An arginine projects from a helix at the center of this site, its positive charge within reach of both antibody chains. The target is a bacterial helix-turn-helix type 11 domain-containing protein, and the binder is an antibody Fv. All structures here are models, so every effect on binding is a prediction rather than a measurement.

Target sequence: MELESSEKSSEKIQSLMRRNPLATIQEMATDLGVSTRAIEKQIAKLKEAGQITRIGPDKGGHWKVMASPKKI

Starting design: VH: EVKLEESGGGLVQPGGSMKLSCVASGFTFSNYEVNWVRQSPEKGLDWVAEIDYPIFDYVTHYAESVKGRFTISRDDSKNSVYLQMNNLRPEDTGIYYCTPEHDGETYWGQGTLVTVSA VL: DVVMTQTPLSLPVSLGDQASISCRSSQSVLNEYGRNRLHWFLQKPGQSPKLLIYKASNRASGVPERFSGSGSGTDFTLKISRVEAEDLGVYFCSQSLDSTRTFGGGTKLEIK

Co-folded model of the target and the binder:
């Protein structure tokens, strides 16, 4: 019996951001084995969905993972 | 040595269908996004579609001119990417390249010619 | 869509000359993370395109140092410090800012 299906790619990025709100795009790309462009595309999707936001200036800022609204 | 071989092109009438294939070797194919890009004298280089990494569930994107008609897919166990083309139009004529890409670093095959003509 | 405009369309040179090719985008390809999603390709006669420069200024593997890319935002330049016969062909720029890509119309580098 499987305990859980594979974690969605968006949840992997949010998990990285929770563990390290200062994570850079390059660090996330390296950790997941993908391009920085692929991470940037995922971040854009998460921002559009209201699931993450960037706090502070481009340099020196951090990620904030928002509580996901549950849709039925 | 990186090697890409596109195939499946040929002559087809407007409204017809065709499936292109691209087989890769010499690199870890699953570490790359893959595109189809076409080239014609009239339009130059023209991006058609992309298929993302396995870890991002193979998400696809399409140029507006092909949405609803073309489907990109990949089979990483065969180091292959495909382009199913339906309802073909004369403006779809061109040389079709598969282009694996990682963060701007791109490989190009030799291309396969698709001609859509009455 | 981001429109990529290359100038000149044709660039006649003598071997050994410096060549400079311009690429202008209709909107910035410098993203909010400081990355210019702009690339350069060379298509030699009878061949497929091959990567020269990615992300504005990074030379692809095996590309000679005489090739350099510069620029940011909307204005980009590819320079060839000393043109050799093997450099002749059509040069394309492209952008990959979002999920889409667009290409410039090409610049043909040819002998005077």
């Amino acid at each position: 019996m499987e305990l859980e299906s594979s974690e969605k790619s968006s949840e992997k990025i949010q998990s990285l951001m929770r563990r390290n709100p200062l994570a850079t795009i390059q660090e996330m790309a390296t950790d997941l084995g993908v391009s920085t462009r692929a991470i940037e595309k995922q971040i854009a999707k998460l921002k559009e969905a209201g699931q993450i936001t960037r706090i502070g200036p481009d340099k020196g800022g951090h990620w904030k993972v928002m509580a996901s609204p549950k849709k039925i | 040595e990186v090697k890409l071989e596109e195939s499946g092109g040929g002559l087809v009438q407007p409204g017809g269908s065709m499936k292109l294939s691209c087989v890769a070797s010499g690199f870890t194919f699953s570490n790359y996004e893959v595109n189809w890009v076409r080239q014609s004298p009239e339009k130059g280089l023209d991006w058609v579609a992309e298929i993302d990494y396995p870890i991002f569930d193979y998400v696809t994107h399409y140029a507006e001119s092909v949405k609803g008609r073309f489907t990109i897919s990949r089979d990483d166990s065969k180091n292959s990417v495909y382009l199913q083309m339906n309802n073909l139009r004369p403006e779809d004529t061109g040389i079709y390249y598969c282009t694996p890409e990682h963060d701007g670093e791109t490989y190009w095959g030799q291309g396969t010619l698709v001609t859509v003509s009455a | 869509d981001v429109v990529m405009t290359q100038t000149p369309l044709s660039l006649p040179v003598s071997l050994g000359d410096q060549a400079s090719i311009s690429c202008r985008s209709s909107q910035s390809v410098l993203n909010e993370y400081g990355r210019n999603r702009l690339h350069w390709f060379l298509q030699k006669p009878g061949q497929s395109p091959k990567l020269l420069i990615y992300k504005a200024s990074n030379r692809a593997s095996g590309v000679p140092e005489r090739f350099s890319g510069s620029g940011s935002g909307t204005d980009f330049t590819l320079k060839i410090s000393r043109v050799e016969a093997e450099d002749l062909g059509v040069y394309f720029c492209s952008q990959s800012l979002d999920s889409t890509r667009t290409f410039g119309g090409g610049t043909k580098l040819e002998i005077k």

Numbering runs sequentially along each chain, and binder residues carry a VH or VL label. The central arginine is target R37. It and target K41 form salt bridges with VH E33 and E50, while VH D52 also pairs with K41. To one side, VH Y53, I55 and F56 cover a largely nonpolar patch around target L32, V34 and A38. To the other, CDR-L1 meets target I25, T36, E40 and K47. Each step mutates the current lead, initially the starting design, and is compared with it.

Step 1, VH P54R/H102P with VL R35Y/R37Y, scores far below the current lead. Both VL arginines formed salt bridges with target E40, which tyrosine cannot do, and VH H102 lay against target V34 and S35. VH P54 had no stable contact. The variant has no reliable pose, so the cause remains open.

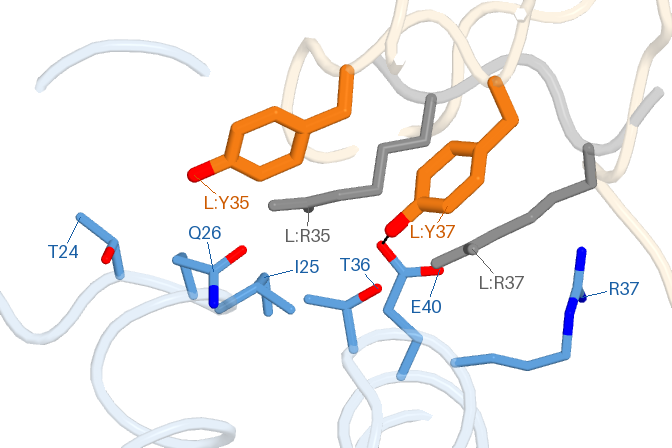
VL R35Y/R37Y near target I25, T36, R37 and E40, with old side chains gray, new ones orange and target residues blue. Only one of the repeated predictions is pictured each time, with dashes for its possible hydrogen bonds; the text goes by what most predictions agree on, which may be fewer bonds.

In step 2, VH S30R/H102V with VL R35Y/R37Y, predicted binding is greatly reduced, again without a dependable pose. VH S30 made no lasting contact, and valine removes the polar ring of VH H102. Both steps share the tyrosines, but both also alter VH 102 and add an arginine, so blame cannot be assigned.

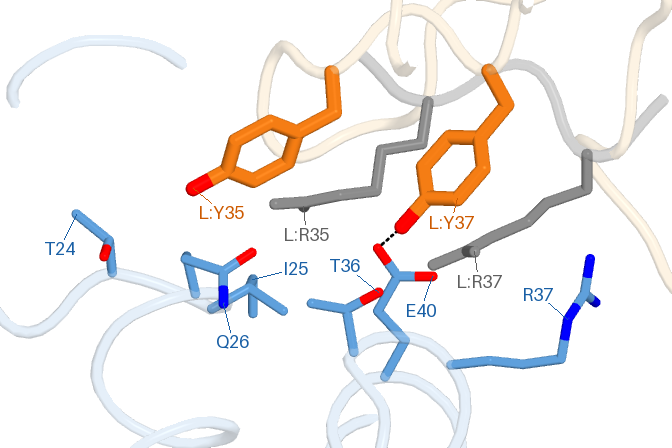
VL R35Y/R37Y beside target Q26, T36, R37 and E40.

Step 3 combines VH E50S/F56W with VL Y33R, and predicted affinity falls sharply. No pose is well defined. Serine cannot keep the salt bridges of VH E50, and tryptophan may crowd the patch that VH F56 filled. VL Y33 hydrogen-bonded to target K47, where an arginine could be repelled.

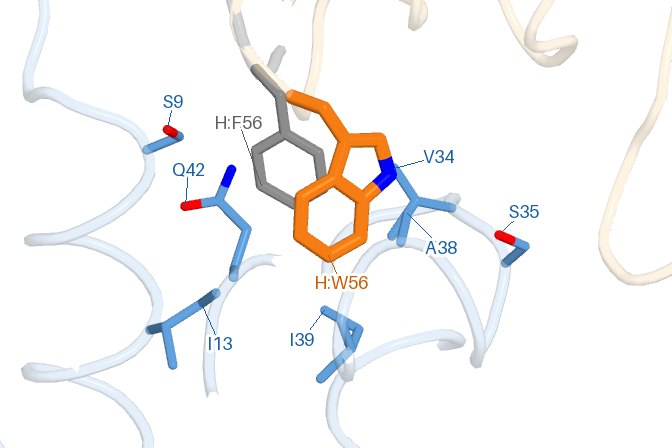
VH F56W overlaid on the earlier pose, near target I13, V34, A38 and Q42.

For step 4, VH D52G/F56S with VL R37H/R101T, the predicted effect is strongly negative. The model settles on no arrangement. Removing VL R101 might ease repulsion from target R37, but the set also gives up the VH F56 ring and the charges that paired with target K41 and E40.

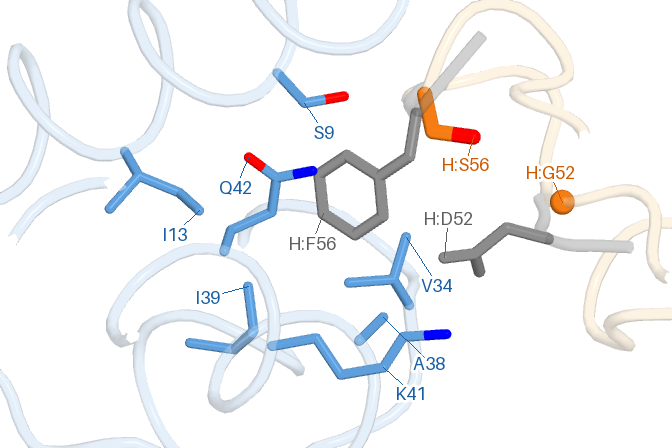
VH D52G/F56S with target V34, A38, K41 and Q42.

Step 5, VH Y53E/I55V with VL R37F/S99A, is computed to be highly unfavorable and yields no trustworthy pose. VH Y53 covered target V34 and A38 and hydrogen-bonded to S35; glutamate probably suits that surface poorly. Valine shortens the reach of VH I55 toward target K12 and L32, and phenylalanine offers target T36 and E40 no polar partner. VL S99 only grazed the target.

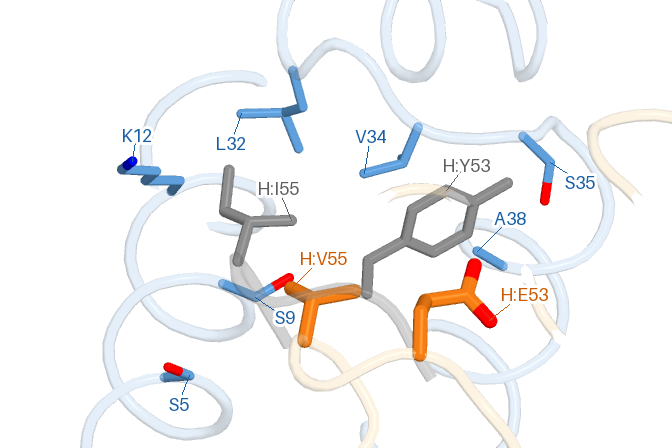
VH Y53E/I55V near target K12, L32, V34, S35 and A38.

With step 6, VH H102N and VL R37Y, predicted binding is improved. VH N102 keeps the packing of the histidine and adds hydrogen bonds to the backbone of target G33 and S35, as a small amide can along an exposed loop. VL Y37 trades the salt bridge for hydrogen bonding to target E40 and the R37 backbone, while still bonding to T36. It also removes a positive charge beside target R37, which may help. VL K55 now bonds to target T36 as the VH D103 bond to that side chain disappears. Both mutations enter the current lead, their separate contributions unknown.

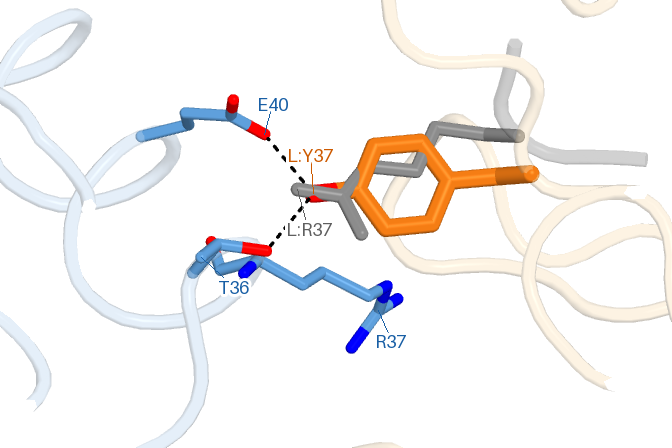
VL R37Y among target T36, R37 and E40.

Step 7, VH I55N/F56Y with VL R35Y, scores above the current lead. CDR-H2 rearranges: VH N55 bonds through its backbone to target S6 and Q42, VH Y56 leaves the nonpolar patch for target K41 and K45, and VH D57 pairs with K45. VH E50 loses its bridge to target R37, and VH Y53 its bonds to S35. VL Y35 gives up the E40 salt bridge but lies against target I25 and T36 and bonds to the Q26 backbone. All three mutations are carried forward, with no way to apportion the gain.

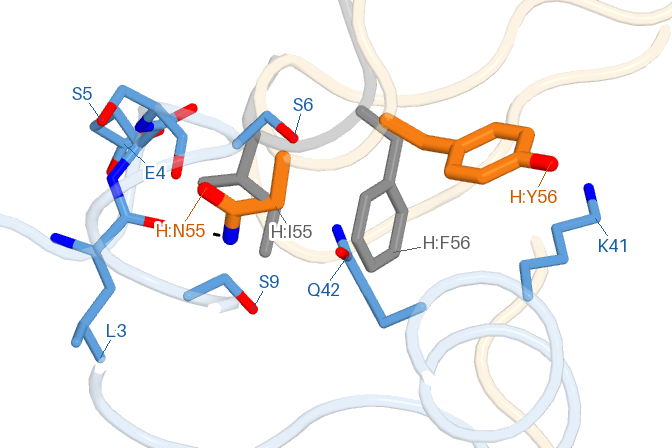
VH I55N/F56Y, with the old binder overlaid on the new pose, near target S6, S9, K41 and Q42.

Predicted affinity falls steeply in step 8, VH N31L/D57G with VL Y33K/K55T, and the pose becomes uncertain. Leucine cannot reproduce the VH N31 hydrogen bond to the target G33 backbone, glycine cannot pair with K45, and threonine may not reach Q26 and T36 as VL K55 did. VL 33 again brings a positive charge toward target K47.

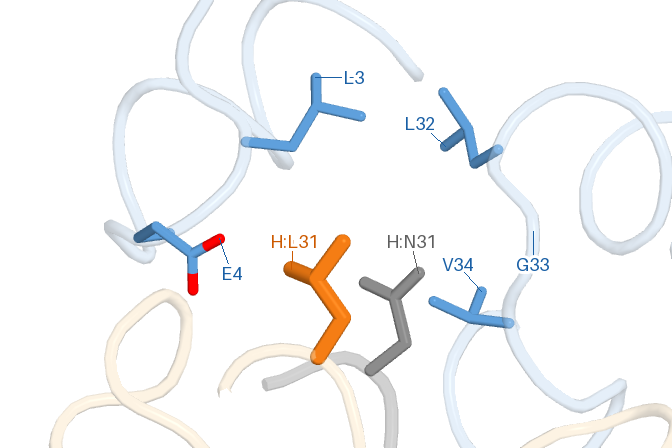
VH N31L overlaid on the earlier pose, beside target L32, G33 and V34.

Step 9, VH N31R with VL E32T/Y33F/K55P, also scores far below the current lead, with no credible pose. Phenylalanine keeps the VL Y33 ring but lacks the hydroxyl for target K47, which VL E32 only brushed. The polar contacts of VH N31 and VL K55 are also at risk, so the hydroxyl alone cannot be blamed.

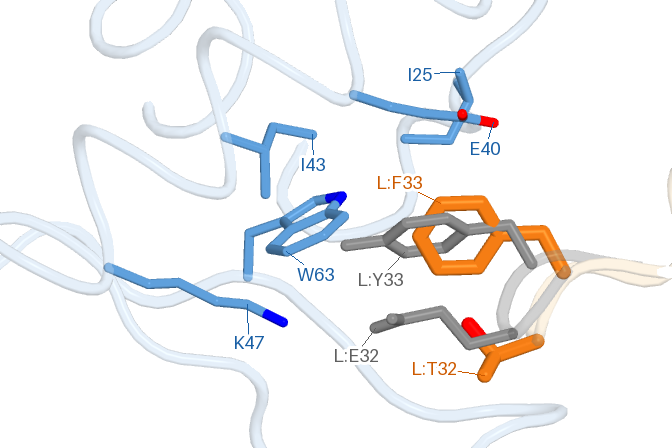
VL E32T/Y33F overlaid on the earlier pose, near target I25, E40 and K47.

In step 10, VH Y53F/N55T/D103P with VL D98S, predicted binding is much reduced. VH T55 and VL S98 preserve their backbone bonds. VH F53 still touches target A38 but no longer bonds to its backbone. VH P103 rests against target R37 and loses the bond aspartate made to the T36 backbone, while VH N102 lets go of G33 and V34. These losses plausibly outweigh new packing on target L3 and E4.

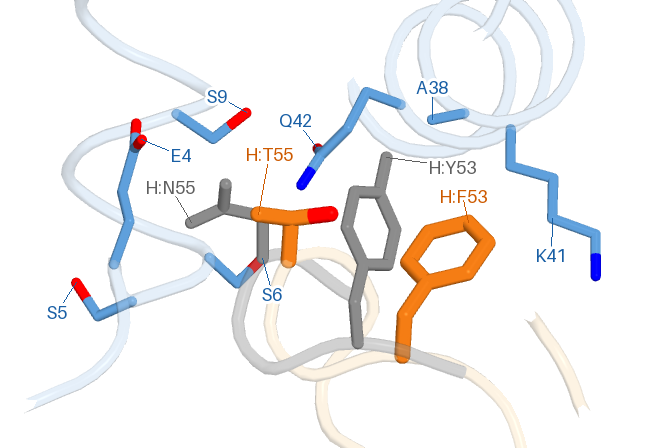
VH Y53F/N55T with target S6, S9, A38 and Q42.

Step 11, VH N31T/E33D/N102Q, has a strongly negative predicted effect and no secure pose. Each mutation conserves general chemistry but changes reach. VH E33 paired with target K41, and both asparagines bonded to the backbone of the loop around target G33. Such contacts may tolerate little change in geometry.

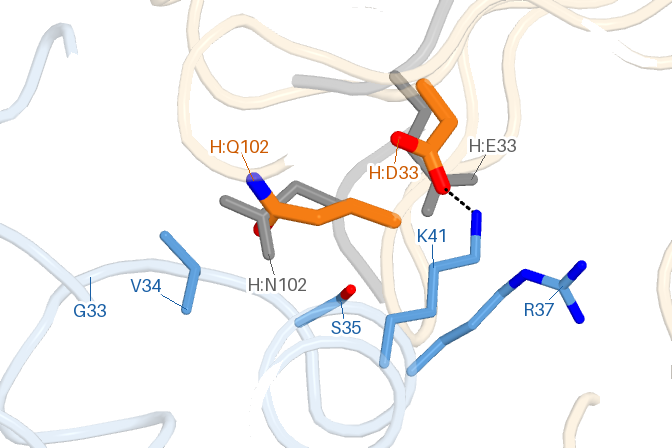
VH E33D/N102Q near target G33, S35, R37 and K41.

Step 12, VH N31Y/Y53W/Y56R with VL S96I, is computed to be very unfavorable, leaving the pose unresolved. Larger side chains replace residues that bonded to target G33, A38 and R37, so crowding is possible. Arginine at VH 56 would also bring like charge to target K41 and K45, where the tyrosine lay.

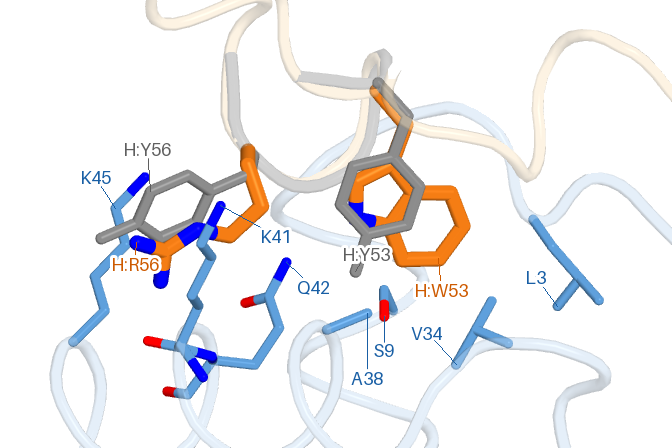
VH Y53W/Y56R overlaid on the earlier pose, near target A38, K41 and K45.

For step 13, VH N55I/Y56F/Y58G/N102H, predicted affinity falls. VH I55 and F56 return to the nonpolar patch, and VH E50 regains target R37. However, VH H102 lacks the backbone bonds of asparagine, VH D103 loses target T36, and VH D57 loses K45. VH 58 has no stable contact before or after, so contacts cannot reveal its role.

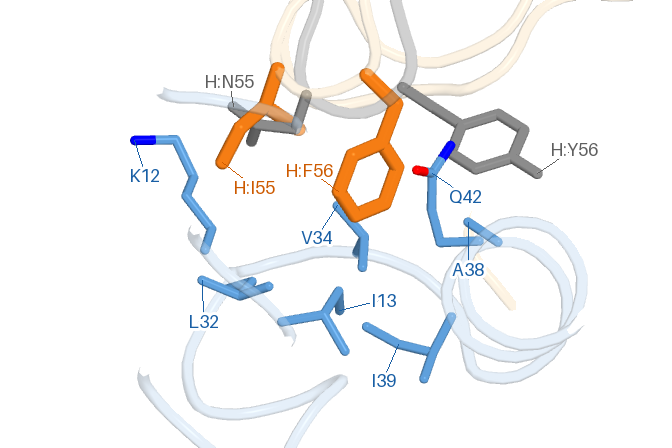
VH N55I/Y56F, with the old binder overlaid on the new pose, near target K12, L32, V34 and A38.

Step 14, VH N55I/Y56F/N102H with VL Y37R, scores far below the current lead. The pose shifts, with the nonpolar patch covered and VL R37 again paired with target E40. Missing are the backbone bonds of VH N102 and VL Y37, and that of VL Y35 to target Q26. Both mutations from step 6 have been reversed, which supports their joint value.

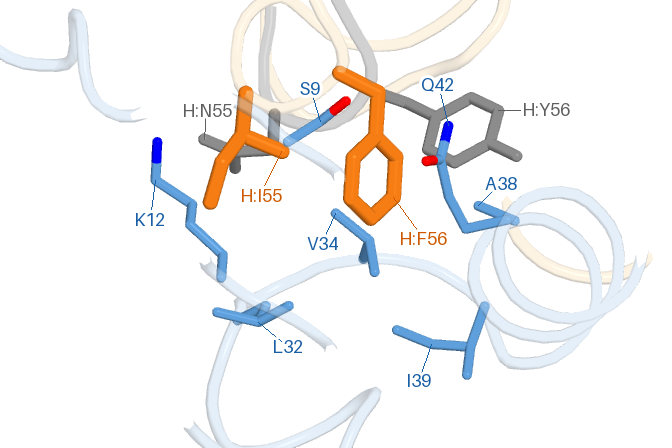
VH N55I/Y56F, with the old binder overlaid on the new pose, beside target S9, L32, V34 and Q42.

In step 15, VH N55I/Y56F with VL N31S/D98N, predicted binding is improved, and the variant becomes the current lead. VH I55 meets target K12 and V34, and VH F56 covers L32, V34 and A38, this time with both VH N102 and VL Y37 retained. VH E50 recovers target R37, VH Y53 bonds to the S35 backbone, and VL Y33 gains I43, although the K45 salt bridge goes. VL S31 and N98 keep their predecessors' bonds to target E40 and R37, so the contacts reveal little about their contribution.

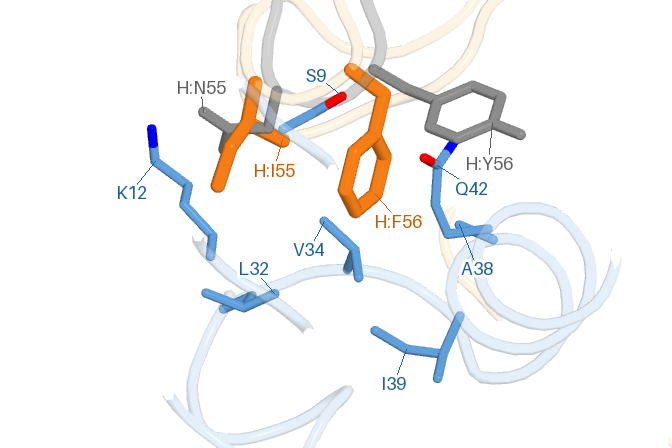
VH N55I/Y56F, with the old binder overlaid on the new pose, against target K12, L32, V34 and A38.

The step 15 design is the best overall, with a confidently modeled interface and predicted binding far above the start. It carries VH H102N and VL N31S/R35Y/R37Y/D98N.

Final design: VH: EVKLEESGGGLVQPGGSMKLSCVASGFTFSNYEVNWVRQSPEKGLDWVAEIDYPIFDYVTHYAESVKGRFTISRDDSKNSVYLQMNNLRPEDTGIYYCTPENDGETYWGQGTLVTVSA VL: DVVMTQTPLSLPVSLGDQASISCRSSQSVLSEYGYNYLHWFLQKPGQSPKLLIYKASNRASGVPERFSGSGSGTDFTLKISRVEAEDLGVYFCSQSLNSTRTFGGGTKLEIK

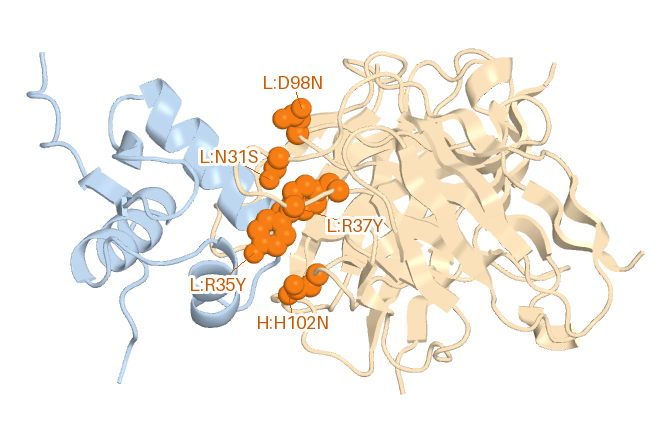
The final complex, with the target pale blue, the binder pale orange and side chains that differ from the start as orange spheres.

The predictions favor acidic side chains at VH 33, 50 and 52 around target R37 and K41, with backbone bonds to R37 from VL 96 and 98. Over the nonpolar patch they favor tyrosine at VH 53 and, in the best design, isoleucine and phenylalanine at VH 55 and 56, although asparagine and tyrosine also serve there in another arrangement. The backbone from target G33 to T36 is best met by asparagine at VH 102 and aspartate at VH 103. Tyrosines at VL 33, 35 and 37 cover target I25, T36 and E40, combining packing with hydrogen bonds, so a salt bridge to E40 appears dispensable.

Avoid removing or shortening the VH acids, placing positive charge near target K41, K45 or K47, and replacing the side chains that bond to the target backbone. Because mutations were always made in groups, these preferences are firmer as a set than at any single position.